The surface covered by this nanobody is a patch of strands, flanking helices and loops on the putative fatty acyl-CoA reductase CG5065 of Ixodes scapularis. All structures and outcomes described here were computed, with each design judged at its modelled interface, and none was measured.

Target sequence: MAGEIDMLILQAVPRNVKYSKVQRFYQDEVIFITGATGFLGKALLEKLLRSCPGIERIYLLIRPKRDFSPTRRLELLLRSACFERLRQECPSSLNKLVVVDGDIREEKLGLKSGDYERLASDVSMVFHTAADVRFNQSLRNAVKINMEGTKHVLDLCHHIKKMKAVVHVSTAFAHSDLDALEERVYPSTVKPDDIISLTK

Starting nanobody: QVQLQESGGGLVQSGGSLRLSCAASRNIDFFKIMGWYRQAPGNQRELVASINRMGTTNYVDSVKGRFTISRDIAENTVYLQMNSLNPEDTAVYYCKGHERLRRKNYDYWGKGTQVTVSS

Backbone model:
């Protein structure tokens, strides 16, 4: 898991780049992450904040869930064991996180007026992680959510003016930790070359 | 573009309380830090209280224990609860939003609301 998160962080960076250059690649960058409350997304978020301290801001797409607002959901996430090290070692890094209330299933990500345009103007890097799938969710519904969500995220990417990288986190990467998914349930990882074609 | 609108000021007797509100025209979680400043006649504008995205607060010594800054992200509003007011708290109170993006600093100010504390 941890080693695979390192690979996701490196996937956005050109090949043969030294680790010190990886940190420079992220310097002053503004990142948009979907699925940050999920199993993979939270590990990715923690590692980015801890390993790439030059990141300027991370926008998190979080929808309300039951009685929890997006802000409350982030608060609970950040108090979890996954973020214990970050809270103790680099608590100020959490100030880089900005919640945007939305839903990947909705057109324009269901964002409030002005938030979509703000993301398009500010963001330069996108990490789209697949929806976290539990045994309460059918395989057909999980595939639909991931396919529709990917389309909506790519639509945003077409509006991003400063696009530098798009990374799509594969569900196959998370398969070993999910009991209900078939091995073939996977949105593919978006490679750096694919990112170039999206920014043209 | 960004608009900050203060309200809740007025005349109050010494020992009284007021609650100031600062409504923002955009998601206040976009600001790195928000705060309340005040300016009495003949003085420079001074920080009173601030709050960051994590909810960490800071206060000038003269208001500690009496004033409380808070925010409601859903309502895009920052509050200043002012208790145990005294005449030295008389000033125009301003809301400020501070954003830092790509090494540039951006400051946004409200128009201010008058607080007057009578003896």
């Amino acid at each position: 898991m941890a080693g695979e998160i390192d690979m996701l962080i490196l996937q956005a960076v050109p090949r043969n780049v030294k680790y010190s250059k990886v940190q420079r690649f992220y310097q002053d960058e503004v990142i948009f992450i979907t699925g940050a409350t999920g199993f993979l997304g939270k590990a990715l978020l923690e590692k980015l904040l801890r390993s790439c301290p030059g990141i300027e801001r991370i926008y998190l797409l979080i929808r309300p869930k039951r009685d929890f607002s997006p802000t409350r959901r982030l608060e609970l996430l950040l108090r979890s064991a996954c973020f214990e090290r970050l809270r103790q070692e680099c608590p100020s890094s959490l100030n880089k996180l900005v919640v945007v209330d939305g839903d990947i299933r909705e057109e324009k990500l269901g964002l409030k007026s002005g938030d979509y345009e703000r993301l398009a103007s500010d963001v330069s890097m996108v990490f789209h992680t697949a929806a976290d799938v539990r045994f309460n969710q059918s395989l057909r519904n999980a595939v639909k959510i991931n396919m529709e969500g990917t389309k909506h995220v790519l639509d945003l990417c077409h509006h991003i003016k400063k696009m530098k990288a798009v990374v799509h986190v594969s569900t196959a990467f998370a398969h070993s930790d999910l009991d209900a998914l078939e091995e073939r349930v996977y949105p593919s990882t978006v490679k750096p070359d694919d990112i170039i074609s999206l920014t043209k | 573009q960004v608009q900050l609108q203060e309200s809740g000021g007025g005349l109050v007797q010494s020992g009284g309380s007021l609650r100031l509100s600062c409504a923002a025209s955009r998601n206040i979680d976009f600001f790195k830090i928000m705060g309340w400043y005040r300016q009495a006649p003949g003085n420079q504008r001074e920080l009173v209280a601030s709050i960051n995205r994590m909810g960490t607060t800071n206060y000038v010594d003269s208001v500690k224990g009496r004033f409380t800054i808070s925010r409601d992200i859903a309502e895009n509003t920052v509050y200043l609860q002012m208790n145990s007011l005294n005449p030295e708290d008389t000033a125009v109170y301003y809301c400020k939003g501070h954003e830092r993006l790509r090494r540039k600093n951006y400051d946004y100010w409200g128009k201010g609301t008058q607080v007057t504390v009578s003896s």

Residues are numbered sequentially along each chain, and all swaps are in the binder. Each round was compared with the reference, the best design up to that point.

## Round 1: N27Y and R102Y

Tyrosines replaced N27 in CDR1 and R102 in CDR3. The starting design had no reliable placement on the target, so neither old residue had known contacts. With these swaps, the target was predicted to find the binder a looser partner. The variant also lacked a reliable placement, leaving no contacts to explain the decline.

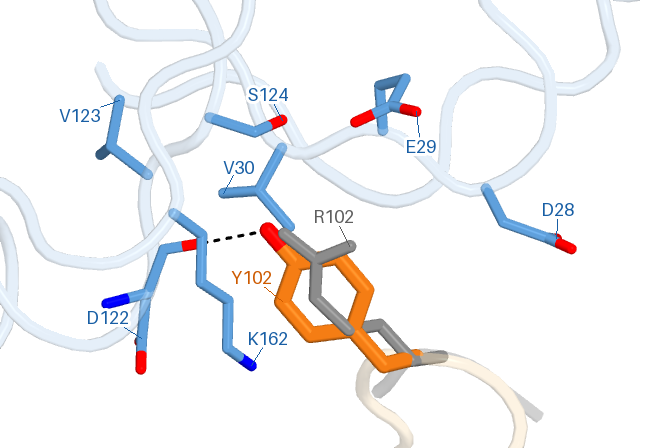
R102Y near target E29, D122 and K162, with the old side chain gray, the new one orange and target residues blue. Only one of the repeated predictions is pictured each time, with dashes for its possible hydrogen bonds; some don't hold up in repeat predictions, and the text doesn't count them.

## Round 2: E99W

E99, in CDR3, likewise had no assignable contacts. E99W made predicted binding stronger and became the reference. The tryptophan lay against target R57 and D122, and its broad ring may have provided a surface on which the complex could settle.

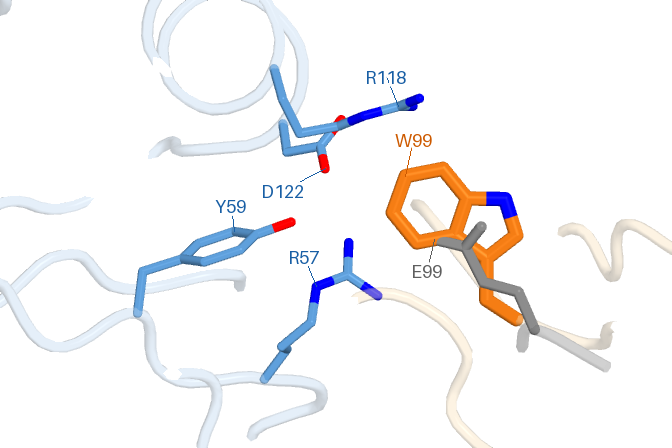
E99W with target R57, Y59, R118 and D122.

## Round 3: R100E and R103Q

In CDR3, R100 formed salt bridges with target D28 and E56 and a backbone hydrogen bond to R57, while R103 rested on target D28. Together, R100E and R103Q were expected to lower affinity sharply. No dependable pose remained. Removing positive charge and adding a carboxylate beside acidic loops was the likely cause, though the swaps were not separated.

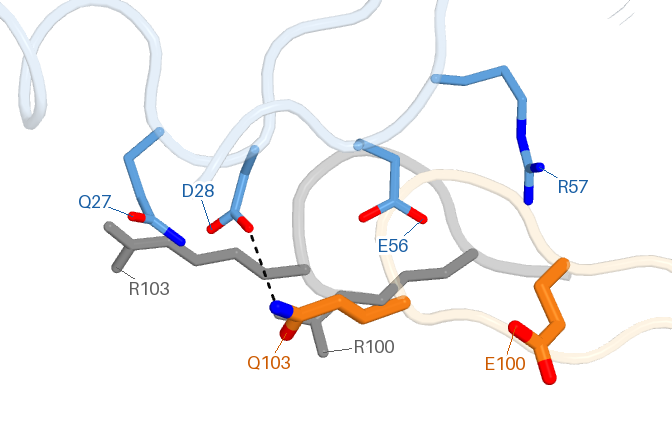
R100E and R103Q with target D28, E56 and R57.

## Round 4: N52K and R103G

N52, in CDR2, lay against target N95, and R103 against target D28. The predicted effect of N52K with R103G was strongly detrimental. The binder lost its defined placement. Lysine may have fitted poorly, or glycine may have loosened CDR3 while giving up its contact.

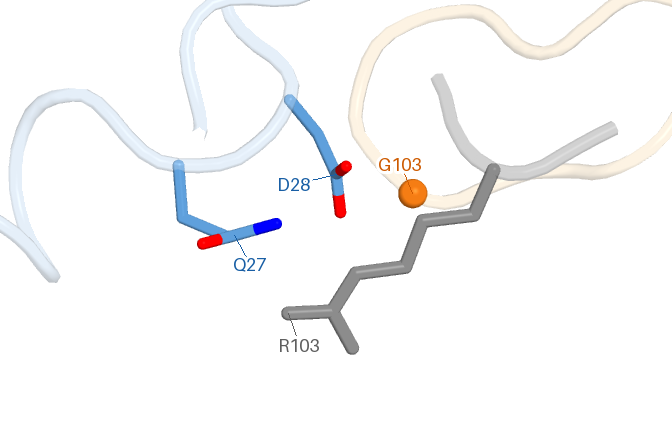
R103G with target Q27 and D28.

## Round 5: L101F

L101, in CDR3, nestled against target D122. With L101F, the target was predicted to find the binder a far looser partner. The complex could no longer be modelled with confidence, suggesting that a bulkier, rigid ring fitted less well than leucine.

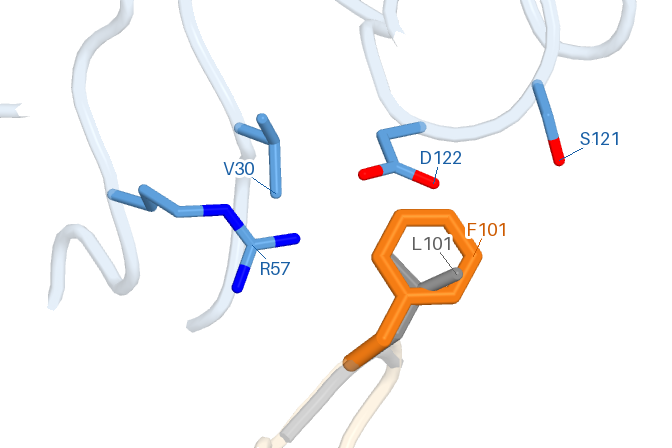
L101F, laid onto the earlier design's pose, with target V30, R57 and D122.

## Round 6: D29L

D29, in CDR1, only grazed target V98 and V99. D29L made computed binding stronger and joined E99W in the reference. The leucine merely brushed target T71 and V98, so contacts explained little. Removing a charge beside nonpolar residues may have helped.

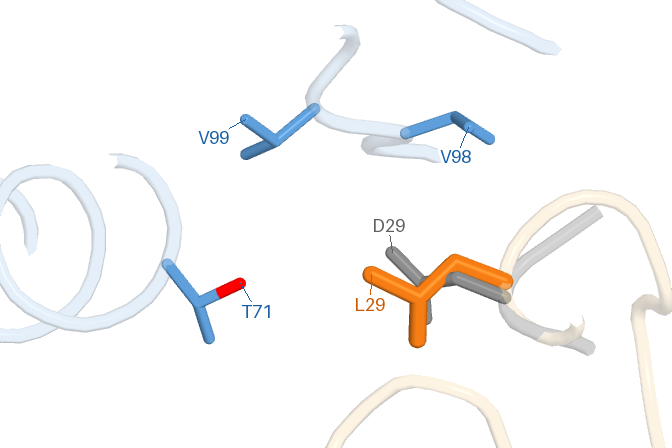
D29L with target T71, V98 and V99.

## Round 7: L101F alongside L29

L101 still rested on target D122 when phenylalanine was tried in the updated reference. L101F was expected to lower affinity greatly. Once again no convincing pose emerged, so the change in CDR1 had not rescued the ring.

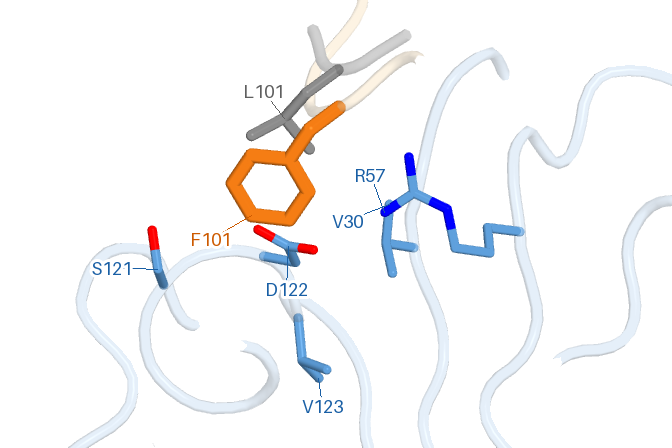
L101F, superposed on the earlier design's pose, with target V30, R57 and D122.

## Round 8: K32N and L101F

K32, in CDR1, made a backbone hydrogen bond to target N95, and L101 touched target D122. The modelled effect of K32N with L101F was strongly detrimental. This time a pose held, with F101 against target V30, E56 and D122, and N32 skimming target R57. Despite gains elsewhere, binder residues 32, 52 and 53 lost their hold on target N95. Accommodating the swaps had perhaps shifted the binder away from that helix.

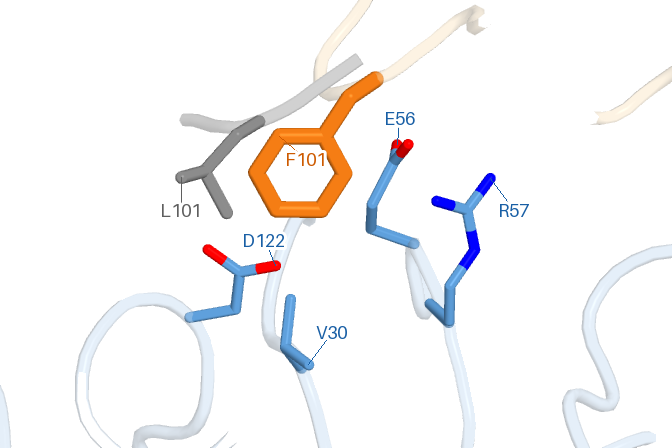
L101F with target V30, E56, R57 and D122.

## Round 9: K32N

K32, backbone-bonded to target N95, was now exchanged on its own. With K32N, the target was predicted to find the binder a looser partner, though the drop was smaller than with L101F included. N32 hydrogen-bonded to target R57, but N52 left target N95 and R100 lost its salt bridge to target D28. In this setting, the losses apparently outweighed the new contacts.

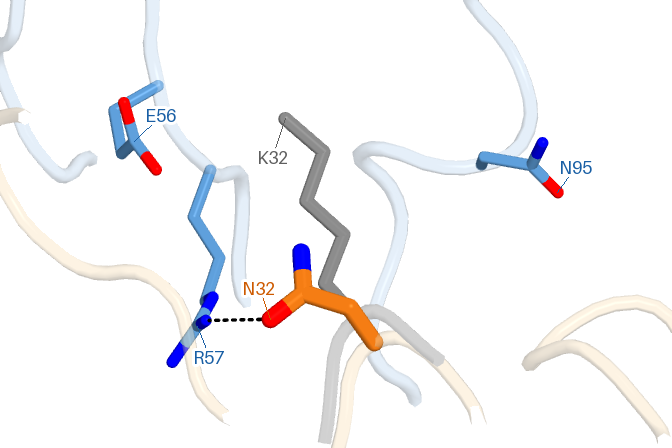
K32N with target E56, R57 and N95.

## Round 10: K32N and W99E

K32N was paired with W99E, which restored the original glutamate. K32 had bonded to target N95, and W99 had lain against target R57, R118 and D122. The pair made predicted binding stronger and was carried forward.

E99 formed salt bridges with target R57 and R118, despite the like charge of D122 nearby, while N32 only brushed target R57 and N95. Binder F30 gained a backbone hydrogen bond to target R57, and R102 a salt bridge to target E29. Because K32N alone had been unfavorable, glutamate was the better choice at 99 here, probably through charge pairing. Tryptophan had won when K32 and D29 were present, so the preference seemed to depend on context.

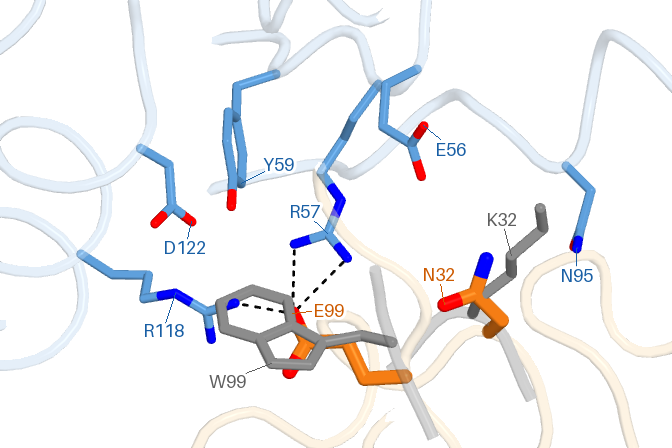
W99E and K32N with target R57, N95, R118 and D122.

## Round 11: F30Y

F30, in CDR1, sat against target Y59, V98, D115 and R118, its backbone bonded to R57. F30Y was expected to leave affinity essentially intact and was not adopted. Tyrosine kept most of the packing and hydrogen-bonded to target D115. The added bond perhaps only repaid the cost of taking a hydroxyl out of water.

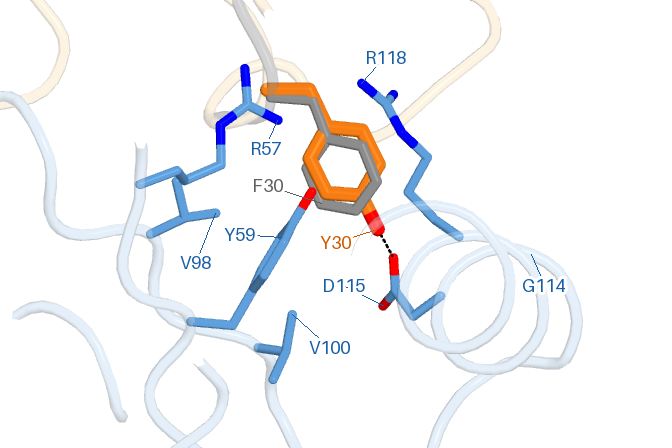
F30Y with target R57, Y59, V98, D115 and R118.

## Round 12: N27L and R102D

N27 hydrogen-bonded to target D115. R102 paired with target E29 and bonded to the backbone of D122, close to the like-charged K162. The predicted effect of N27L with R102D was strongly detrimental, and the pose became uncertain. Leucine has no side-chain hydrogen bonds to offer, and aspartate would repel target E29, so either could have been responsible.

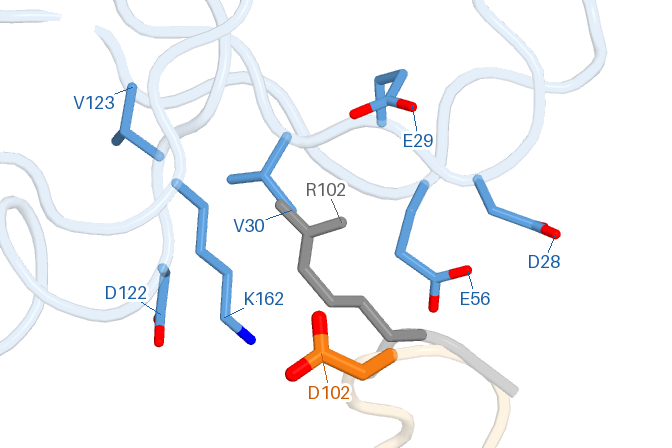
R102D, laid onto the earlier design's pose, with target E29, D122 and K162.

## Round 13: F30H and R100P

F30 occupied its site by target Y59 and V98, and R100 formed a salt bridge with target E56. With F30H and R100P, the target was predicted to find the binder a much looser partner. No trustworthy pose survived. Histidine is smaller and more polar than phenylalanine, while proline removes the charge and constrains the backbone. Their shares of the loss remained unknown.

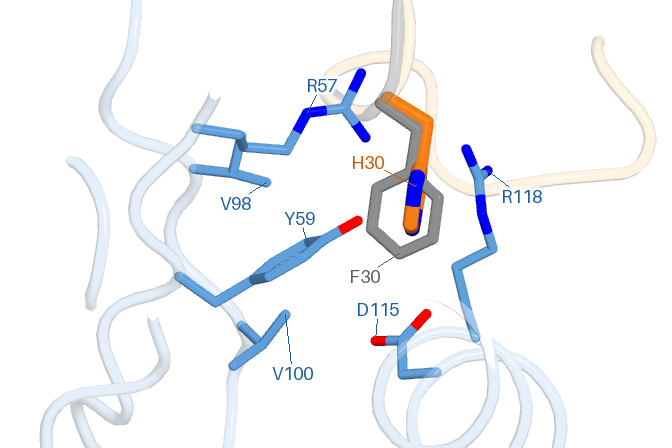
F30H, superposed on the earlier design's pose, with target Y59, V98 and R118.

## Round 14: R26Q and N52M

R26, in CDR1, stood near the like-charged target R118, and N52 touched target N95. R26Q with N52M made computed binding stronger, and both entered the reference. Q26 hydrogen-bonded to target R118, while M52 kept the contact with target N95. Trading repulsion for a hydrogen bond was a plausible reason, although methionine may also have contributed.

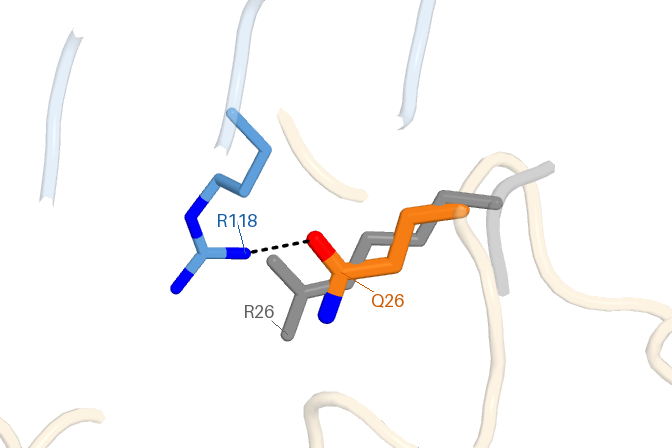
R26Q with target R118.

## Round 15: M54L and T56S

In CDR2, M54 lay against target L94 and N95, with a backbone hydrogen bond to the latter, while T56 had no persistent contact. M54L with T56S was expected to leave affinity about the same, and the reference stood. L54 retained only target L94, and S56 stayed free. Several contacts with target N95 disappeared, perhaps offset by a new backbone bond from R100 to target R57.

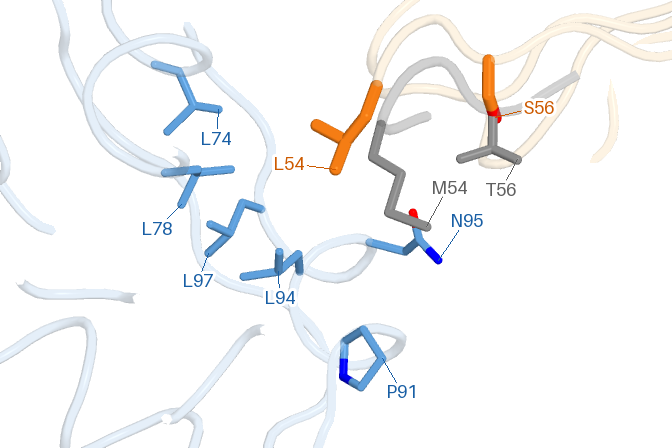
M54L and T56S with target L94 and N95.

## Round 16: N27H and F30I

N27 bonded to target D115, and F30 spanned target Y59, V98, D115 and R118. The modelled effect of N27H with F30I was detrimental. H27 bonded to the backbone of target V99 instead. I30 kept the backbone bond to target R57 but packed only against R118, and L101 and R102 also lost contacts. Poorer filling of the site probably mattered, though neither swap was tested alone.

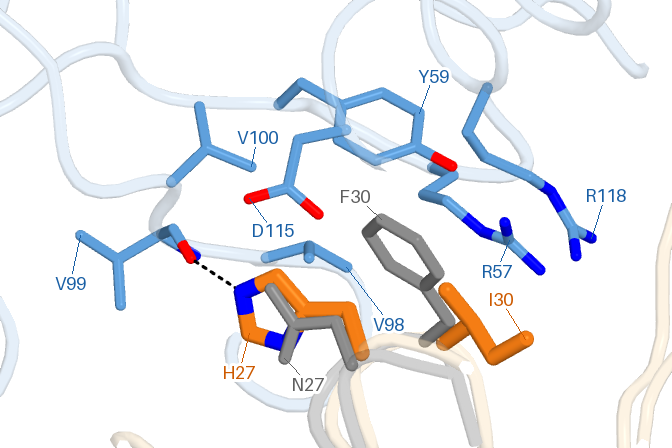
F30I and N27H with target Y59, V99, D115 and R118.

## Round 17: F30A

F30A removed the ring that lay against target Y59, V98, D115 and R118. The target was predicted to find this binder a looser partner. A30 kept just the backbone bond to target R57, while N32 and M52 lost target N95 and L101 lost target R57. The ring therefore seemed both to supply packing and to steady the neighboring loops.

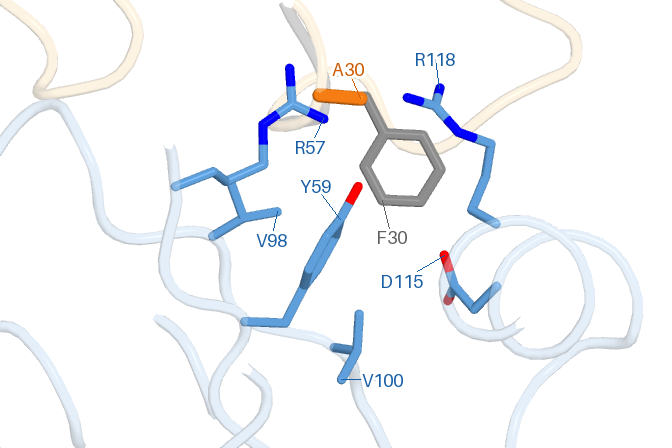
F30A with target R57, Y59, V98, D115 and R118.

## What the target wanted

The best design came from round 14 and carried R26Q, D29L, K32N and N52M. It had a confidently modelled interface and was predicted to bind far better than the start.

Final nanobody: QVQLQESGGGLVQSGGSLRLSCAASQNILFFNIMGWYRQAPGNQRELVASIMRMGTTNYVDSVKGRFTISRDIAENTVYLQMNSLNPEDTAVYYCKGHERLRRKNYDYWGKGTQVTVSS

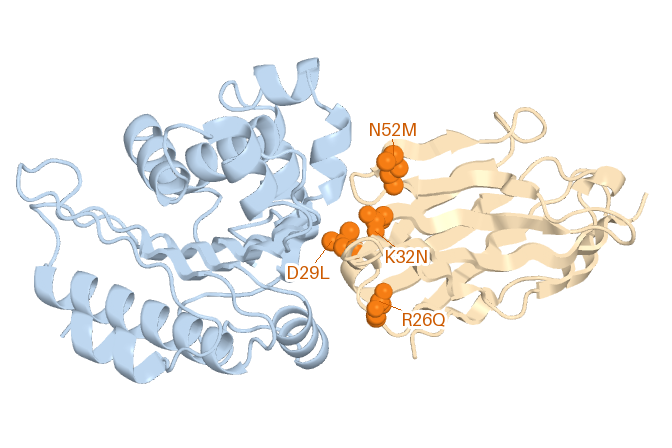
The final complex, with the target pale blue, the binder pale orange and side chains that differ from the start as orange spheres.

In CDR1, the predictions favored phenylalanine or tyrosine at binder position 30, against target Y59 and V98, and leucine over aspartate at 29. Neutral amides at 26 and 27 served target R118 and D115. Binder N32, M52, R53 and M54 gathered around target N95, largely through backbone bonds and packing, with some tolerance at 54.

In CDR3, they favored matched charges: glutamate at 99, accompanied by N32, for target R57 and R118, and arginines at 100, 102 and 103 for target E56, E29 and D28. Leucine suited position 101.

The clearest things to avoid were phenylalanine at 101, alanine at 30, and K32N alongside W99. Every variant that replaced one of those CDR3 arginines also fared worse, although always in company with another swap.